# A nanobody interface with ribosome-binding factor A

The target was ribosome-binding factor A from Spirochaetota: MPQSNVNPRKLRLAEAILHIVQSAIIFEVEHKDIHKTTFINRVEISDDKKYAKIFVVPGSSDIAKIENEIDALNKISGFFRKKIASEVKVRVVPELKFVFDAGYIKAESVLKTLNNLNNEDNPQ

The starting binder was a nanobody: DVQLVESGGGLVQPGGSLRLSCAASESISSIIILAWYRQGPGEQRELVAVITIGGIAFYADSVKGRFTISRDNAKNMVYLLMSNLRPEDTAVYYCNRHEGKPWGQGTQVTVSS

Predicted complex (target, then binder):
């Protein structure tokens, strides 16, 4: 039933998920591939609230470490879903998908790749 | 590496307030996570508060509602405002960034009646 809170509820859920996941990464997660400095930039929730995409700014600029961190976060998504279930009053906790936020990643190797493409970027 | 120097510690009565300062040797504006830690007598060092590059703060349960972390990128400073202090807050307080950088000297906070 659409009420005055359709968009505000989705926004509040996204903010709650962001805070819960970020806090858990900082204070509770102990995993060799997940850094305490991992930063959640934003959360996008699907219209049916079944899915949440979590945009991650990793604590490392090393591409391989970033990929390992995202994989680790997704592998323990059940842990995060339990935290959300205990702290947020929702009927169904969204499925979580962690993705890296390319706009924030300071990756020297990515910059080198872009520079190489520019050097090789010639009209055929 | 940025060097972080803690200051502002002291002796305070229970219920009192104190503001700790952390001066950085170079710009902190691009540092994604800055944090305060503490180590009490005979205890392991524990994370107390975190502030992100976006200015969002996170706290350990033991200090939530009493402590406020902030960062001033223009002055290259990180602060910890401690209110309603308790004897169990007695510790050496450290400021650091993520990656296990060398710890500074810290600043002693003693809460004693």
């Amino acid at each position: 039933m659409p009420q005055s809170n359709v968009n505000p509820r989705k926004l509040r859920l996204a903010e709650a998920i962001l805070h819960i996941v970020q806090s858990a990464i900082i204070f509770e997660v102990e995993h060799k591939d997940i850094h305490k400095t991992t930063f959640i930039n934003r959360v996008e929730i699907s219209d049916d609230k079944k899915y949440a995409k979590i945009f991650v700014v990793p604590g490392s600029s090393d591409i391989a470490k970033i990929e390992n961190e995202i994989d680790a976060l997704n592998k323990i998504s059940g842990f995060f879903r339990k935290k959300i279930a205990s702290e947020v009053k929702v009927r169904v906790v969204p499925e979580l998908k962690f993705v890296f936020d390319a706009g924030y990643i300071k990756a020297e190797s990515v910059l080198k790749t872009l520079n190489n493409l520019n050097n090789e970027d010639n009209p055929q | 590496d940025v060097q972080l120097v803690e200051s502002g510690g002291g002796l305070v009565q229970p219920g009192g307030s104190l503001r700790l300062s952390c001066a950085a040797s170079e710009s902190i504006s691009s540092i994604i996570i800055l944090a305060w830690y503490r180590q009490g007598p005979g205890e392991q060092r524990e994370l107390v508060a975190v502030i992100t590059i976006g200015g969002i703060a996170f706290y350990a349960d033991s200090v939530k509602g009493r402590f406020t972390i902030s960062r001033d990128n223009a002055k290259n400073m990180v602060y910890l405002l401690m209110s309603n202090l308790r004897p169990e807050d007695t510790a050496v307080y450290y400021c650091n960034r993520h990656e296990g950088k060398p710890w500074g000297q810290g600043t002693q906070v003693t809460v004693s009646s």

Residues are numbered sequentially along each chain, without an antibody numbering scheme. The site comprised a target helix carrying H19, Q22, S23, I26 and F27, a loop containing T37, and a strand bearing F39. The binder met the helix with CDR2 residues V50 and F58 and framework residues L47 and A60. Its I32, T52 and I53 lay against F39, and its I33 and H98 against T37.

All structures and binding effects described here were computed rather than measured. Each step edited the baseline, the best design up to that point.

## CDR2 against the helix and strand

Scoring I53V suggested essentially unchanged binding, and the baseline stood. Valine rested on target F39 as isoleucine had, so the extra carbon apparently contributed little.

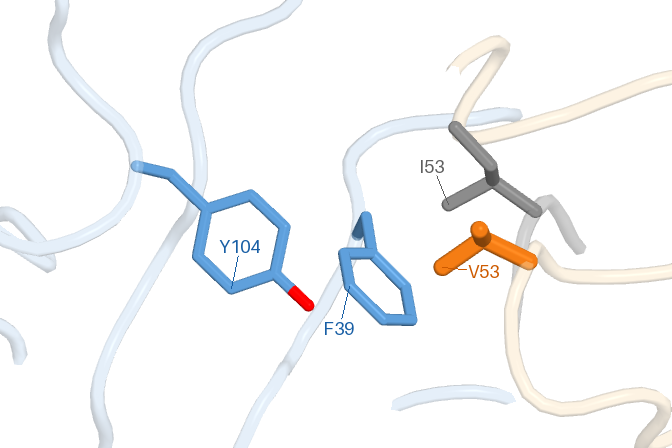
I53V beside target F39 and Y104, with the old side chain gray, the new one orange and target residues blue. Throughout, dashed lines are the polar contacts of just the one model drawn; only those that persist from model to model count as bonds in the text.

In the A57G variant, predicted binding was stronger, and it became the baseline. Both residues only grazed target H19, so contacts did not explain the gain. Glycine may have permitted a more favorable CDR2 backbone shape.

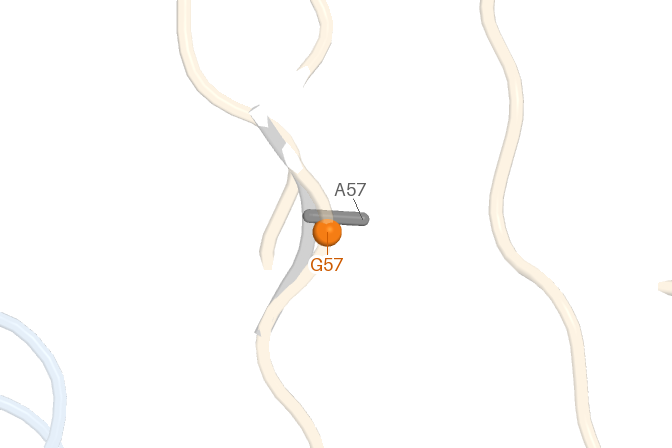
A57G, with no target residue near enough to draw.

F58W was predicted to leave the binder holding the target far less tightly, and was dropped. Phenylalanine had lain across target H19, Q22, S23 and I26, whereas tryptophan yielded no reliable bound arrangement. The larger ring may not have fitted against the helix.

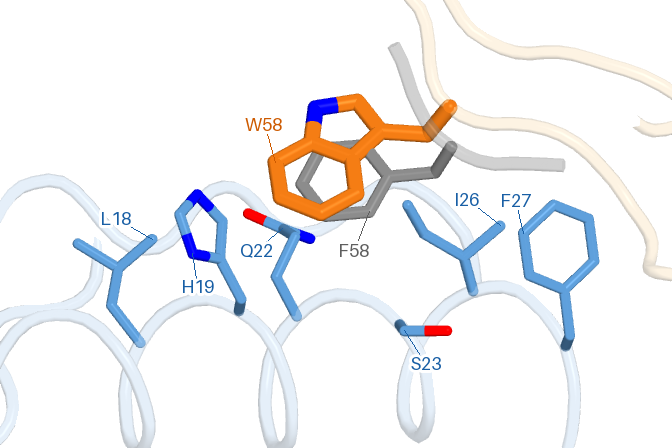
F58W with target L18, H19, Q22, S23, I26 and F27.

Evaluation of I53Y pointed to poorer predicted binding, so isoleucine stayed. Tyrosine exchanged the contact with target F39 for one with Y104, suggesting that a small aliphatic group sat better here.

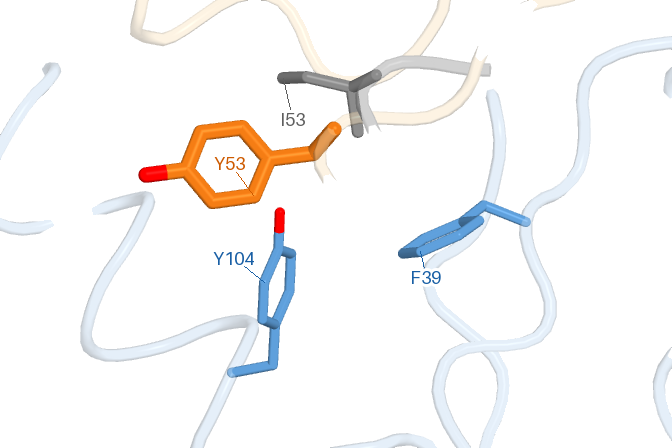
I53Y with target F39 and Y104.

With G57S, modelled binding was weaker than in the baseline, which stood. Serine, like glycine, merely brushed target H19. As with alanine, having a side chain here seemed to carry a cost.

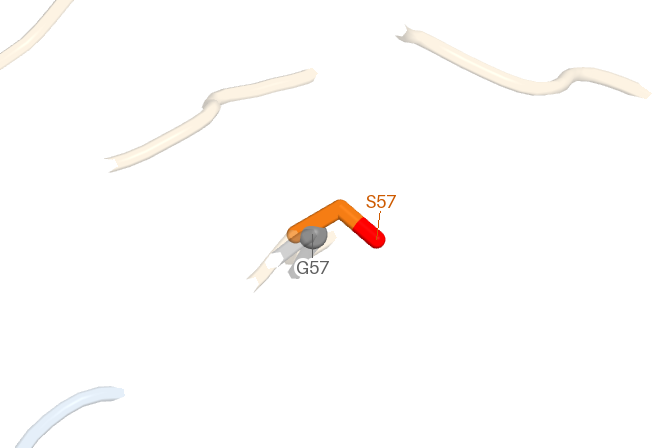
G57S, with no target residue within drawing range.

V50W+T52L was expected to loosen binding greatly, and was discarded. V50 had touched target I26 and T52 had touched F39, but the variant could not be placed with confidence. Crowding was plausible, although neither enlargement was tested alone.

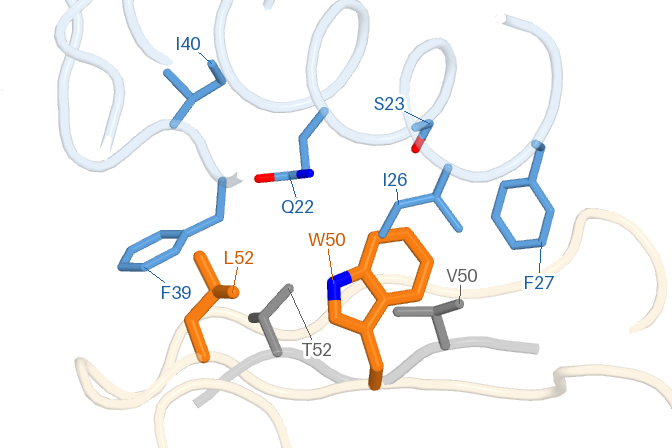
V50W+T52L with target Q22, S23, I26, F27, F39 and I40.

## CDR3 and the target loop

Scoring H98L suggested far better binding, and the edit was carried forward. Histidine, which in the baseline model lay against target H35, gave way to a leucine resting on K36 and T37. Binder E99 also gained contact with K36. Leucine probably suited the nonpolar portions of lysine and threonine better than a polar ring did.

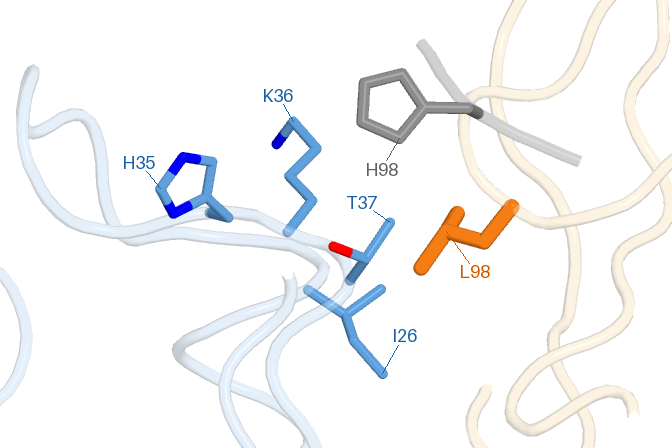
H98L with target I26, H35, K36 and T37.

In the E99W variant, predicted binding was much weaker, so glutamate remained. It had lain along target K36 and T37, while tryptophan left the complex without a dependable model. Added bulk or the loss of negative charge near the lysine could have been responsible.

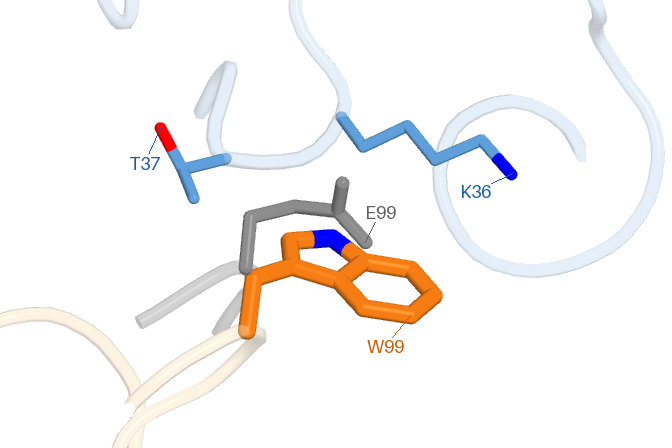
E99W with target K36 and T37.

G57N+L98F made modelled binding far looser, and was not adopted. N57 formed a backbone hydrogen bond to target H19, and F98 reached I26 as well as K36 and T37, but binder A60 lost touch with target F27. The new contacts may have come at the price of a shifted binder.

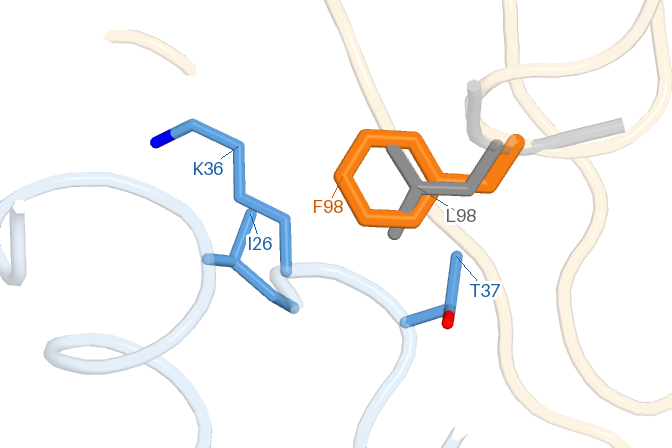
L98F, from G57N+L98F, with target I26, K36 and T37.

## The helix face and its flanks

Evaluation of F58N indicated much poorer predicted binding, leaving the baseline in place. Asparagine kept target S23 and reached F27 but gave up H19, Q22 and I26, while binder T52 picked up Q22. A small amide apparently could not replace the broad nonpolar ring.

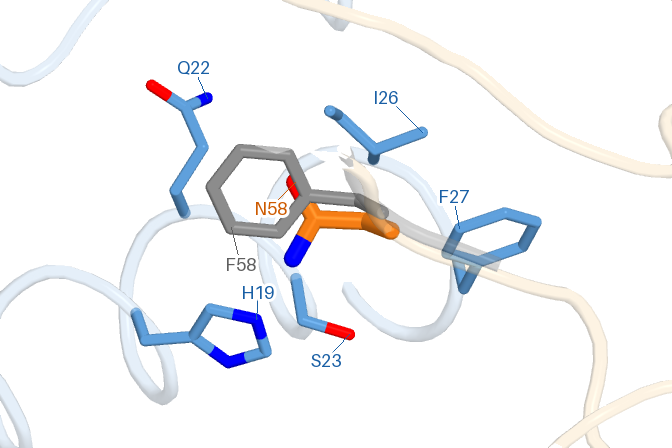
F58N with target H19, Q22, S23, I26 and F27.

For G57N+Y59F, computed binding fell below the baseline, and neither edit was kept. Position 59 only skimmed target F27 with either ring. N57 again made its backbone hydrogen bond to target H19, and binder A60 again lost F27, a recurrence that tentatively implicated the shared asparagine.

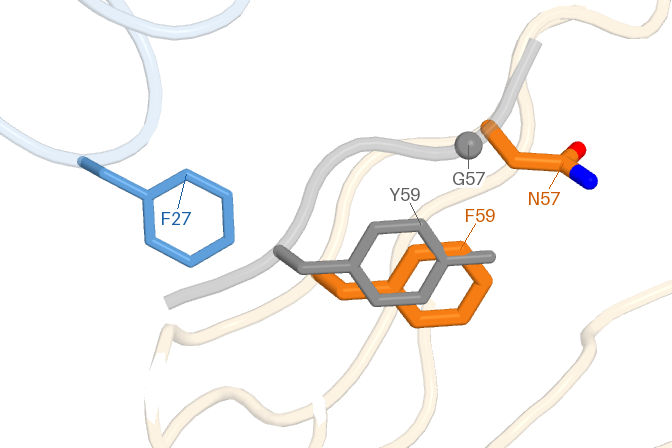
G57N+Y59F with target F27.

S30G+L98V was expected to leave the binder attached much less tightly, and was set aside. Position 30 in CDR1 had no persistent target contact before or after. Valine still met target K36 and T37, but binder E99 lost T37. The shorter side chain may have supported CDR3 less well, though a contribution from glycine could not be excluded.

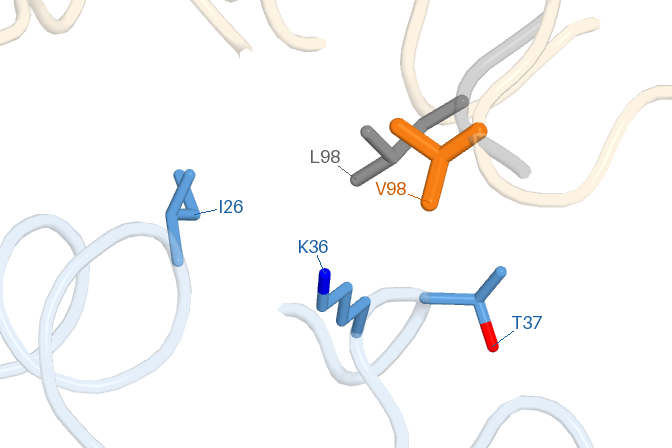
L98V, from S30G+L98V, with target I26, K36 and T37.

Scoring F58T suggested far poorer binding, so phenylalanine stayed. Threonine touched target H19, S23 and F27 but not Q22 or I26. New contacts from binder T52 to Q22 and binder I56 to H19 did not compensate. Together with the asparagine and tryptophan results, this implied a surface closely matched to a phenyl ring.

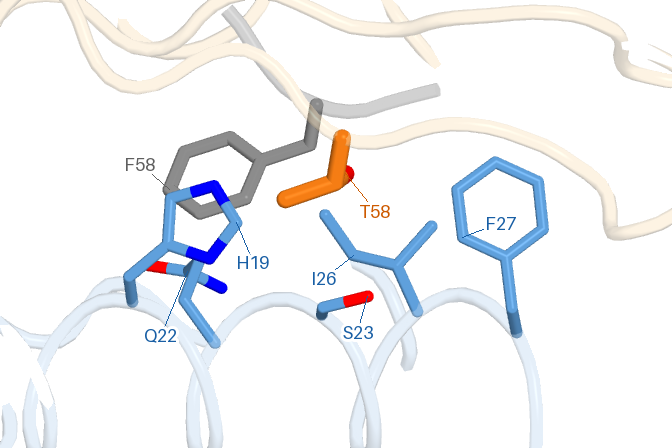
F58T with target H19, Q22, S23, I26 and F27.

In the I53W variant, modelled binding was far weaker, and the baseline was retained. Tryptophan preserved the contact with target F39 and added Y104. Loss of F39 therefore could not explain both aromatic results, and excess bulk was the likelier common cause.

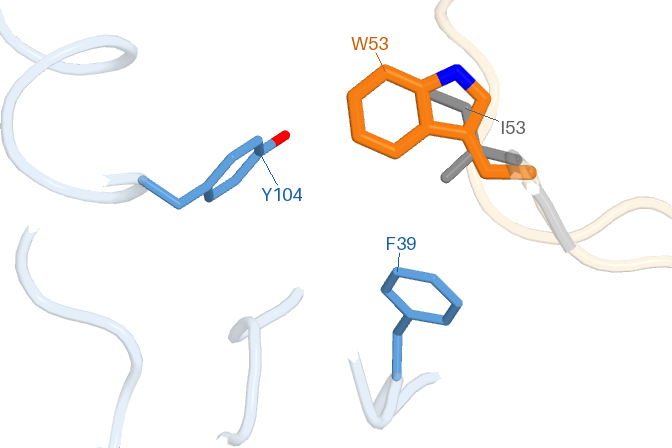
I53W with target F39 and Y104.

## CDR1 and neighboring loops

I32N+L98V was predicted to weaken binding sharply, and was dropped. N32 stayed against target F39, though with a polar group in place of a hydrophobic one. V98 held T37 but lost K36, as did binder E99. Both variants containing valine here had thus fared badly, which cast suspicion on it without isolating its effect.

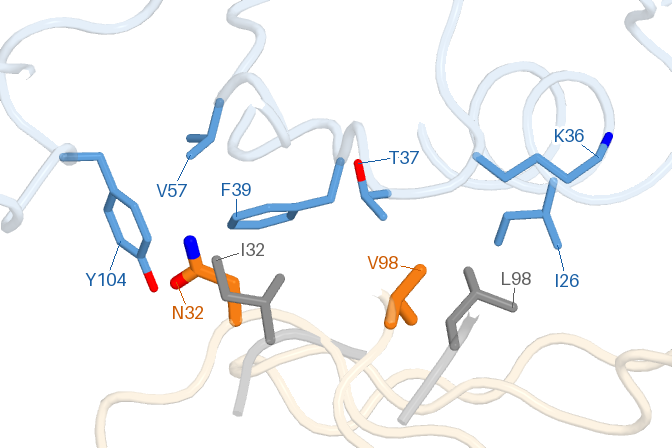
I32N+L98V with target I26, K36, T37, F39, V57 and Y104.

Evaluation of S30N pointed to about the same computed binding, and the baseline stood. Neither residue engaged the target consistently. Binder I32 gained contact with target Y104, without evident benefit.

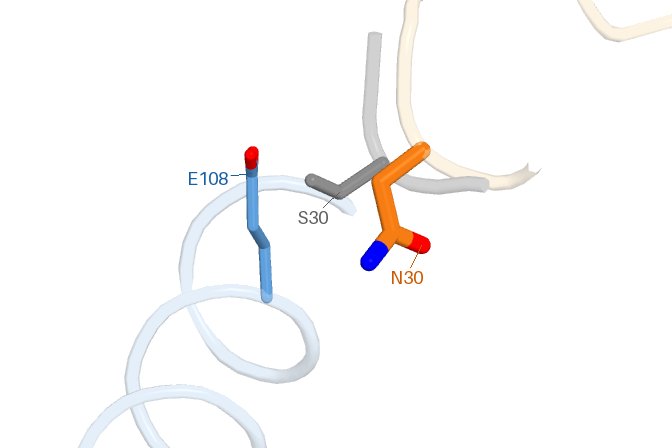
S30N with target E108.

With G57D, predicted binding was weaker, so glycine remained. Aspartate turned a glancing contact with target H19 into a backbone hydrogen bond, yet joined alanine and serine in falling short of glycine. Backbone freedom or a lack of room may have mattered more than that bond.

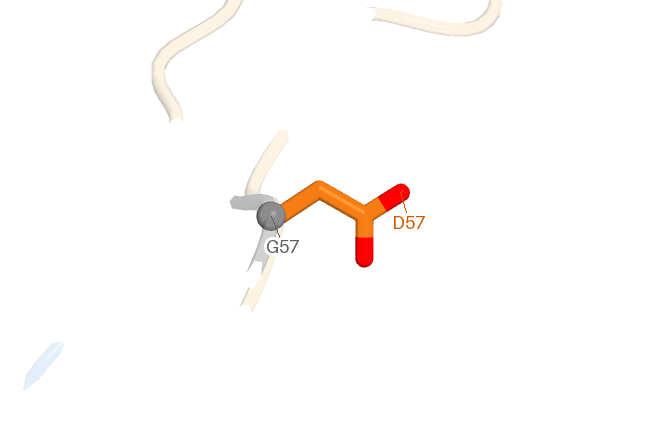
G57D, with no target residue close enough to show.

I33Q+K101R was predicted to tighten binding, and became the baseline. Where isoleucine had simply leaned on target T37, glutamine hydrogen-bonded to its backbone, and binder I32 gained Y104. Neither lysine nor arginine at CDR3 position 101 made lasting target contact. The glutamine amide offered the more direct explanation, but the edits were never separated.

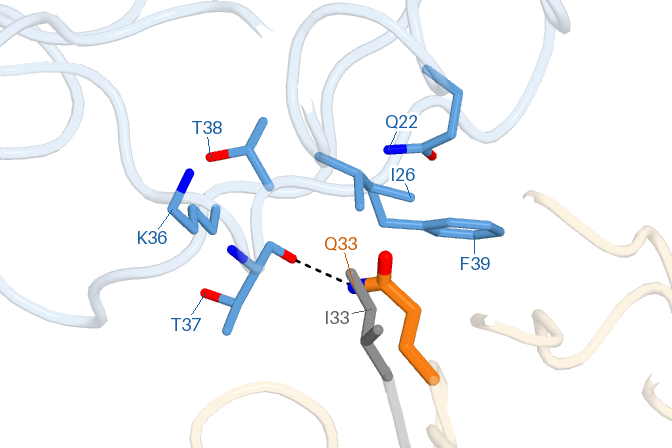
I33Q, from I33Q+K101R, with target Q22, I26, K36, T37, T38 and F39.

## The assembled interface

The best design combined A57G, H98L and I33Q+K101R: DVQLVESGGGLVQPGGSLRLSCAASESISSIIQLAWYRQGPGEQRELVAVITIGGIGFYADSVKGRFTISRDNAKNMVYLLMSNLRPEDTAVYYCNRLEGRPWGQGTQVTVSS

It was predicted to bind far better than the starting nanobody, with a confidently modelled interface in which G57 also formed a backbone hydrogen bond to target H19.

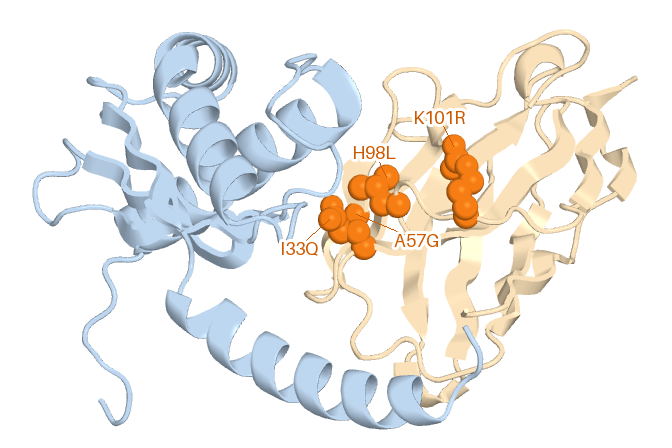
The final complex, with the target pale blue, the binder pale orange and side chains differing from the start as orange spheres.

Against the target helix, the predictions favored phenylalanine at binder position 58, spanning H19, Q22, S23 and I26, with glycine beside it at 57. Binder V50 covered I26, while L47 and A60 covered F27. At target F39, they favored a compact aliphatic residue at 53, either isoleucine or valine, alongside the retained I32 and T52. At the target's K36–T37 loop, they favored leucine at 98 and glutamate at 99, with glutamine at 33 as a plausible partner for the T37 backbone.

The predictions disfavored tryptophan wherever it was tried, tyrosine at 53, small polar residues at 58 and side chains at 57. Phenylalanine or valine at 98 also appeared unfavorable, though only in combined edits. Overall, close matching of side-chain size and polarity counted for more in these models than reaching additional target residues.